# Shaping a minibinder against a bacterial prolyl isomerase

The starting design was an 86-residue minibinder with no dependable placement on its target, a bacterial peptidyl-prolyl cis-trans isomerase. All structures and binding effects described here were computed, not measured.

Target sequence: MPIGANKVVTLNFTLKDEQGNILDTTENAQPFSYISGQEQILPKLEEEVDSMIIGGKKHISIPAAEAYGEYNEEVVQVVGRENFPQDFLLEVGMQYIASAPDGTKMPFTITNVEGDDITIDFNHPLAGKDLEFDVELLDVRDASPEELAHGHVHGPDGHHHH

Starting binder: QSYRRFRRALIRFFLFEPARKKWQELAQELAKDFSASDVDFDDGDDDEDEEELREAAIEIGKDFFADWDDPELLEAAFDYVLSALR

A model of the two together, with the target as the first chain:
Amino acid sequence: MPIGANKVVTLNFTLKDEQGNILDTTENAQPFSYISGQEQILPKLEEEVDSMIIGGKKHISIPAAEAYGEYNEEVVQVVGRENFPQDFLLEVGMQYIASAPDGTKMPFTITNVEGDDITIDFNHPLAGKDLEFDVELLDVRDASPEELAHGHVHGPDGHHHH
Amino acid sequence: QSYRRFRRALIRFFLFEPARKKWQELAQELAKDFSASDVDFDDGDDDEDEEELREAAIEIGKDFFADWDDPELLEAAFDYVLSALR
């Protein structure tokens, strides 16, 4: 029987890339909670969790297109060296943060240096990567009327970290 | 090591569907109109102060979630993301 909508779902997960490197985990940390049916998390992840039972474990593969996106060449650009402060170290693999005029910050990676031509890459570091989740479903409960009205899980995550 | 925690926080941001879509839009705009006057130097070295990393994550997150119109959902998302820094 599926979990369905308007539930508070609590789970543990370990996220790995295709090569088995751990990218994130709730191990030795707080479990993750969300309200189902509210588009709060990756749609493919929620779809796969919906069929689980409490105490169950599942390995979930999410294709890149449904995770951080396919690698996108449109956000890779060649810019002139004069666009950087002279004290920047401009080498392949260096990561810096660009600031938009409105103050928004975005990481980028230098992926090529040919004389004065610097290639900058704004892809998310996991773009083009299929993701592997190992998930354990810990609890499912009805969301309270207050939680549904606010779209917010009430509990220790909201009160003890600040 | 602080940059690894910061990257982990960014991964957690993008479990949230609205933040993932915002990233894609901003990446397109910055790649198209990159300007030296808008480039801040930040080399991501080991931090001396975890509070600075937390403040940076909050500052970036506010920009990615600026169009969310549910402040309690925003607070919950930040609580989850910031737990990666512990």

## Trial 1: E29R/L30F/S35A/R54E

The swaps changed binder E29 and L30 in helix 2, S35 in a loop and R54 in helix 3, none of which had assignable contacts. The modelled interface improved, and all four were kept. F30 nestled among target A98, A100, T104, K105, M106 and F122, while R29 formed a salt bridge with target D102. A35 and E54 found no lasting partner, so helix 2 probably supplied the anchor, although this trial isolated no swap.

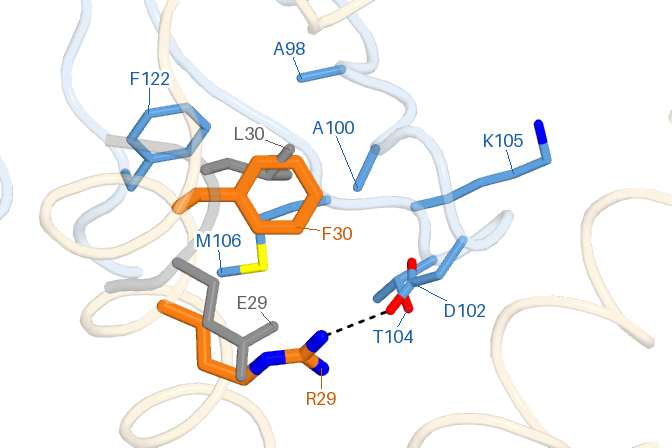
L30F and E29R near target D102, M106 and F122, with old side chains gray, new ones orange and target residues blue. Dashes in these pictures mark polar contacts in a single prediction; the text goes by what most predictions agree on, which may be fewer bonds.

## Trial 2: R86L

The binder's last residue, R86, had no stable contact. With leucine there, the modelled interface was essentially unchanged, and arginine stayed. L86 also lacked a partner, suggesting that this end contributed little.

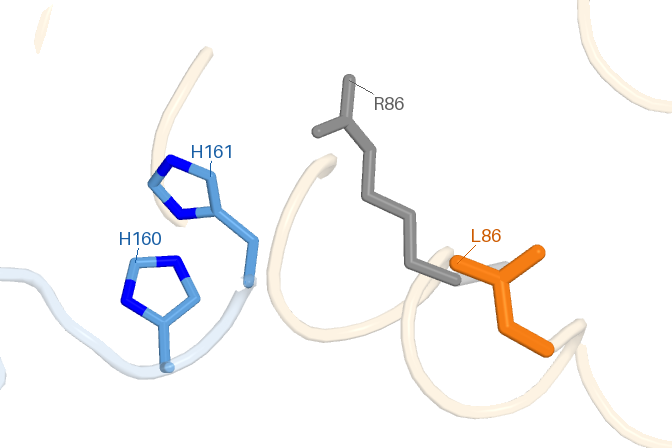
R86L with target H160 and H161.

## Trial 3: A27F/F30K/R86Y

In helix 2, binder A27 lay against target V75 and F122, and F30 occupied the patch around target M106; R86 was free. The modelled interface deteriorated. The binder could no longer be placed reliably, perhaps because F27 crowded the site or K30 brought charge into a largely nonpolar patch.

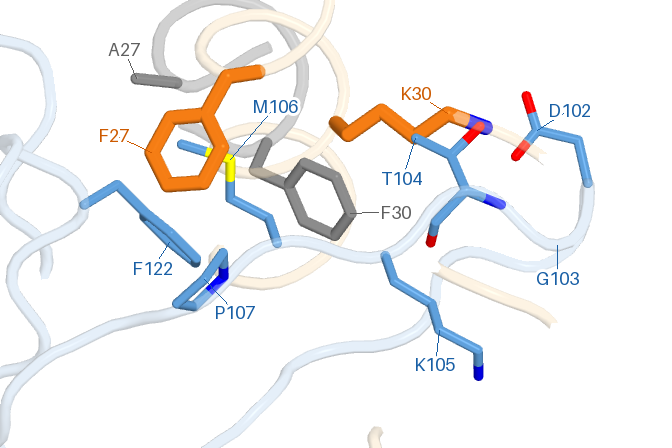
F30K and A27F, overlaid near target K105, M106 and F122.

## Trial 4: D42T

Binder loop residue D42 shared a backbone hydrogen bond with target I97. Threonine improved the modelled interface and was carried forward. T42 hydrogen-bonded to the backbone of target Q95 and rested against Q95, Y96 and I97. Its uncharged, branched side chain probably suited this strand better than a carboxylate.

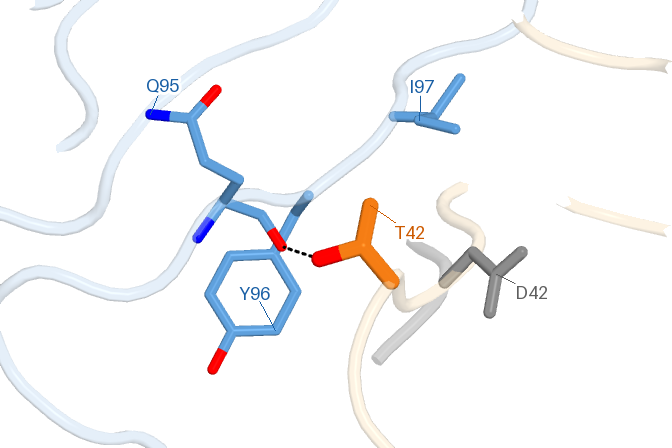
D42T, overlaid beside target Q95, Y96 and I97.

## Trial 5: L15M

In helix 1, binder L15 touched target F13, F32 and F133. The modelled interface deteriorated with methionine. M15 contacted target I41 and F133 and bonded to the L42 backbone, but left F13 and F32. Leucine's shape apparently fitted the aromatic cluster better.

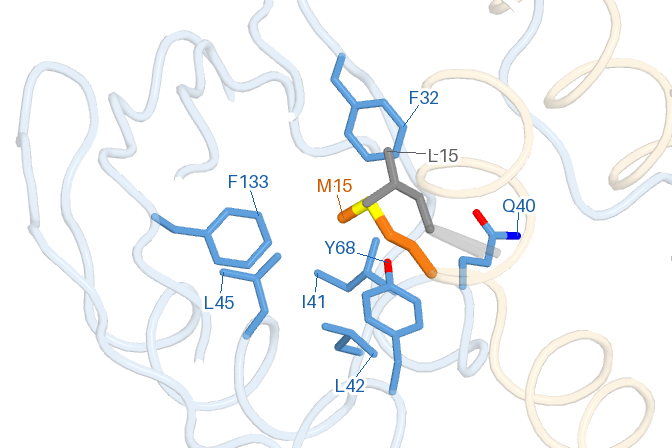
L15M among target F32, I41, L42 and F133.

## Trial 6: L15I/F16K/R20M

Binder L15 sat in that cluster, loop residue F16 touched target F32, and R20 in helix 2 met target L42, Y68 and the A67 backbone. Under the combined swaps, the modelled interface deteriorated. I15 touched only target I41, K16 met target Q40, and M20 lay against target Y68 and H124. Lost aromatic packing or the missing hydrogen bond to target A67 could have been responsible.

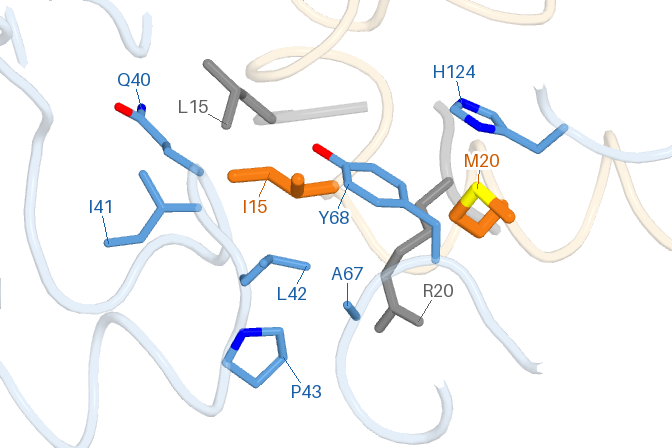
L15I and R20M near target I41, A67, Y68 and H124.

## Trial 7: Q24R/A31Y/S37D/Y80W

Binder Q24 in helix 2 and S37 in a loop only grazed the target. A31, also in helix 2, lay against target V75 and F122, and Y80 in helix 4 against target F32. The modelled interface deteriorated sharply, and no credible placement remained. Tyrosine may have been too large for alanine's space, though any of the swaps could have contributed.

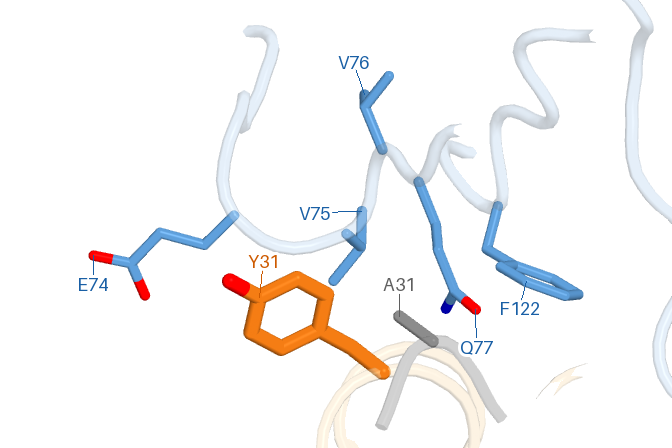
A31Y beside target V75, Q77 and F122.

## Trial 8: F14I

Binder F14, in helix 1, leaned on target Y68 and H124. Isoleucine made the modelled interface deteriorate. I14 kept both partners, but neighbouring L15 lost target F13. A flat ring probably matched the target's rings better than a branched chain.

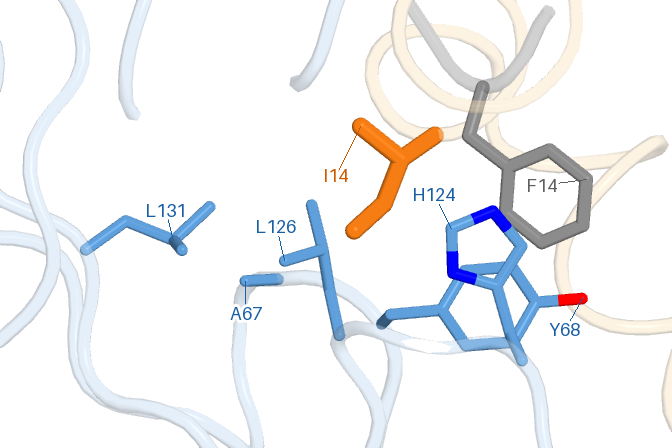
F14I near target Y68, H124 and L126.

## Trial 9: F30P

Binder F30 still filled the patch bounded by target A98, M106 and F122. A severe deterioration of the modelled interface followed the swap, leaving the binder's position uncertain. Proline removed the ring and, lacking a backbone NH, may also have disturbed helix 2.

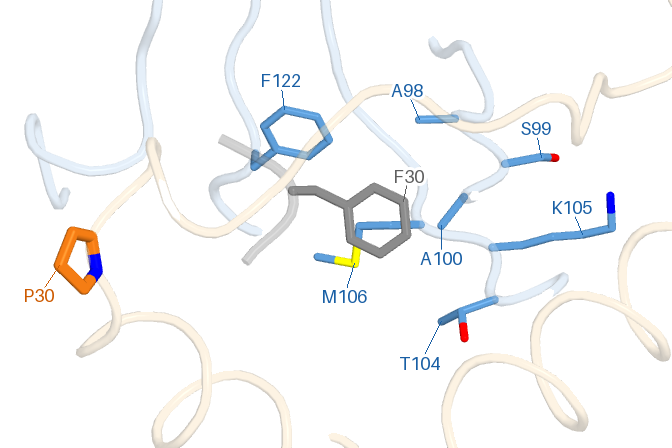
F30P, overlaid among target A98, M106 and F122.

## Trial 10: F30L

This swap returned binder F30, in the same patch, to the original leucine. The modelled interface deteriorated greatly, and reliable placement was lost. Because leucine is nonpolar and comfortable in helices, the site apparently needed phenylalanine's size or flatness.

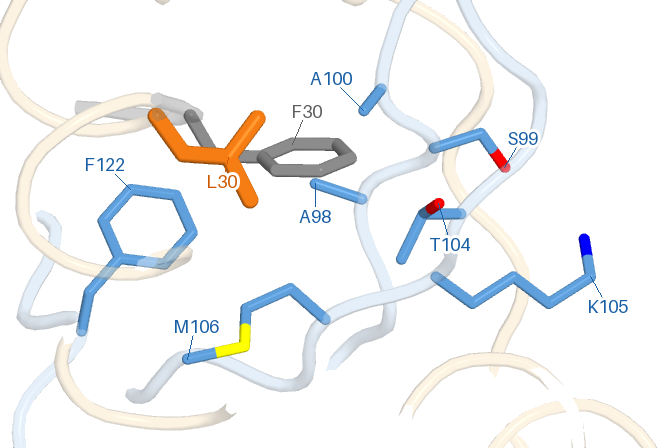
F30L among target A98, A100, M106 and F122.

## Trial 11: D43P

Binder loop residue D43 merely brushed target M94. The modelled interface improved, and proline joined the best design so far. P43 only skimmed target I97, but binder F41, I60 and D63 gained contacts while others were lost. Direct contact explained little; proline may have steadied the loop.

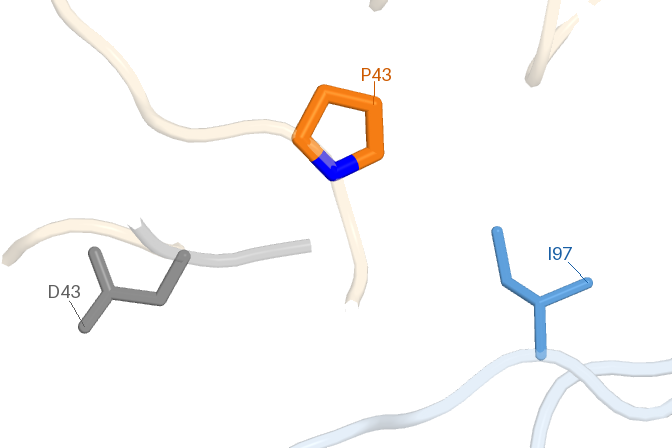
D43P, overlaid beside target I97.

## Trial 12: F16T

Binder F16 now lightly touched target Q40 and I41. With threonine in this loop, the modelled interface deteriorated. T16 settled against target E39 and Q40, but binder F14 lost target Y68 and binder E17 lost target P43, suggesting an unfavorable shift of the segment.

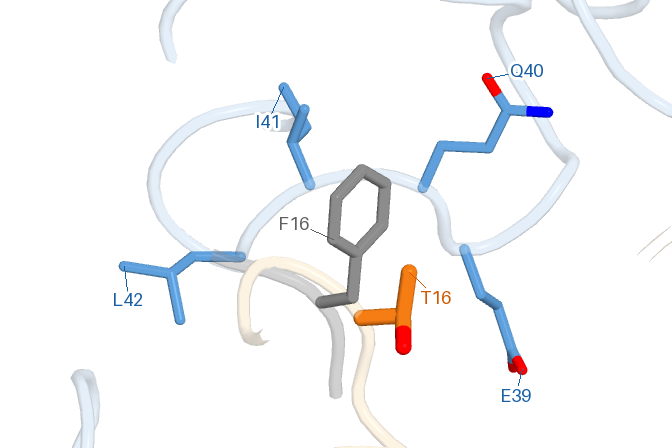
F16T near target E39, Q40 and I41.

## Trial 13: A27G/I60V/F64L

Binder A27 rested on target V75 and F122. In helix 3, I60 touched target I97 and P107, and F64 grazed target M106 and P107. Together the swaps improved the modelled interface, and all were retained. G27 made only glancing contacts, V60 kept target P107, and L64 had no persistent partner. Smaller side chains may have let the helices settle, as binder L10 gained target P125, but no swap could be credited alone.

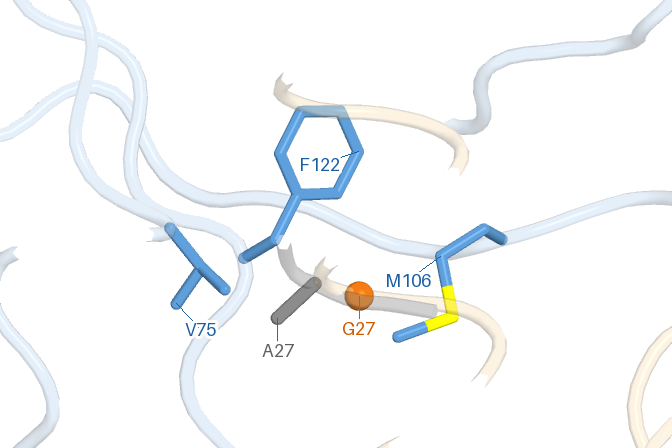
A27G beside target V75, M106 and F122.

## Trial 14: G27Y/D38T/D63N/Y80V

Binder G27 skimmed target V75, M106 and F122, and strand residue D38 paired with the backbone of target S99. D63 in helix 3 met target T104 and K105, and Y80 touched target F32. The modelled interface deteriorated markedly, with no trustworthy placement. Crowding at position 27 would fit trial 3 too, although neither trial isolated it.

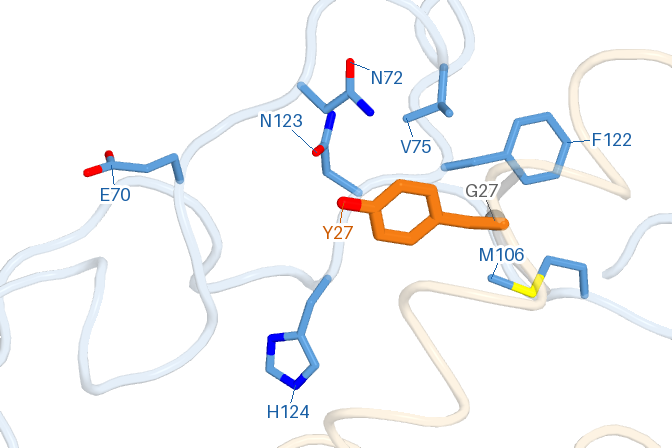
G27Y near target V75, M106 and F122.

## Trial 15: F16T/D38P/D63S

Binder F16 brushed target F32 and Q40, while D38 and D63 held the contacts just described. Here the modelled interface deteriorated steeply. T16 met target E39; P38 and S63 preserved the hydrogen bonds to the target backbone, but S63 lost target T104. F16T had already been unfavorable alone, and proline may have added strain in the strand.

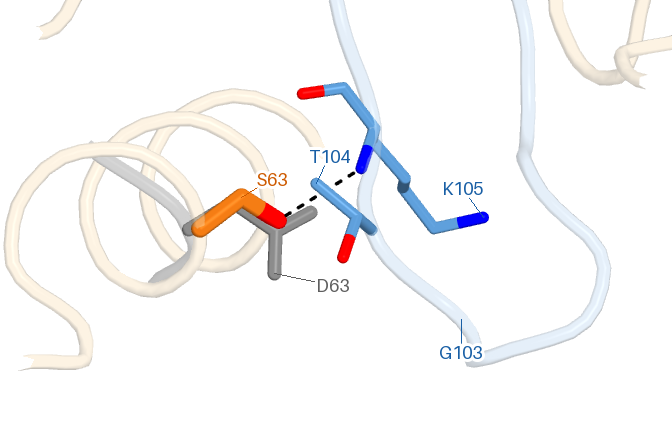
D63S beside target G103, T104 and K105.

## Trial 16: G44V

Binder loop residue G44 had no regular partner. Valine caused a large deterioration of the modelled interface, even though V44 touched target Q95 and Y96 and bonded to the Q95 backbone. Those contacts did not explain the result; the loop may have needed glycine's backbone freedom.

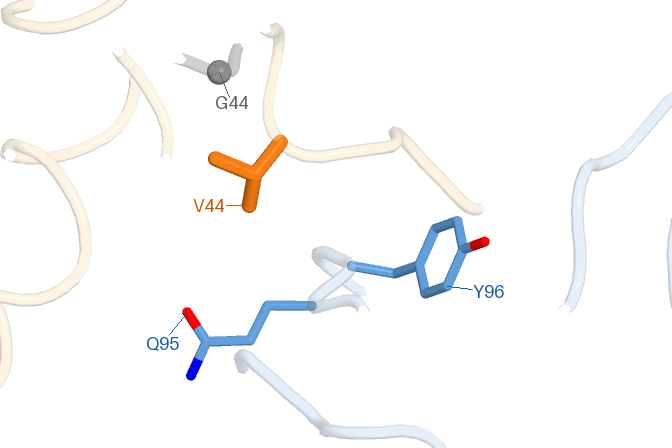
G44V, overlaid beside target Q95 and Y96.

## The final design and what the target wants

The overall best design came from trial 13 and carried A27G/E29R/L30F/S35A/D42T/D43P/R54E/I60V/F64L. Its modelled interface was greatly improved over the start and was predicted with confidence.

Final binder: QSYRRFRRALIRFFLFEPARKKWQELGQRFAKDFAASDVDFTPGDDDEDEEELEEAAIEVGKDLFADWDDPELLEAAFDYVLSALR

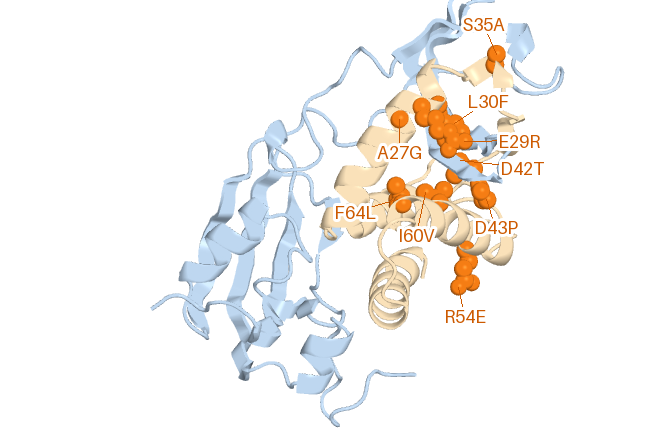
The final complex, with the target pale blue, the binder pale orange and side chains that differ from the start as orange spheres.

The predictions favored phenylalanine at binder position 30, against target M106 and F122, along with phenylalanine at 14 against target Y68 and H124, and leucine at 15 against target F13 and F133. Binder D38 and D40 paired backbones with target S99 and I97, and the following loop did best with threonine at 42, proline at 43 and glycine at 44. Small residues at binder positions 27 and 31, and arginine at 29 opposite target D102, were supported only by combined swaps.

The predictions argued against removing the binder's rings at 14, 16 or 30, reshaping L15, replacing G44 with a branched residue and, more tentatively, adding bulk opposite target V75 and F122.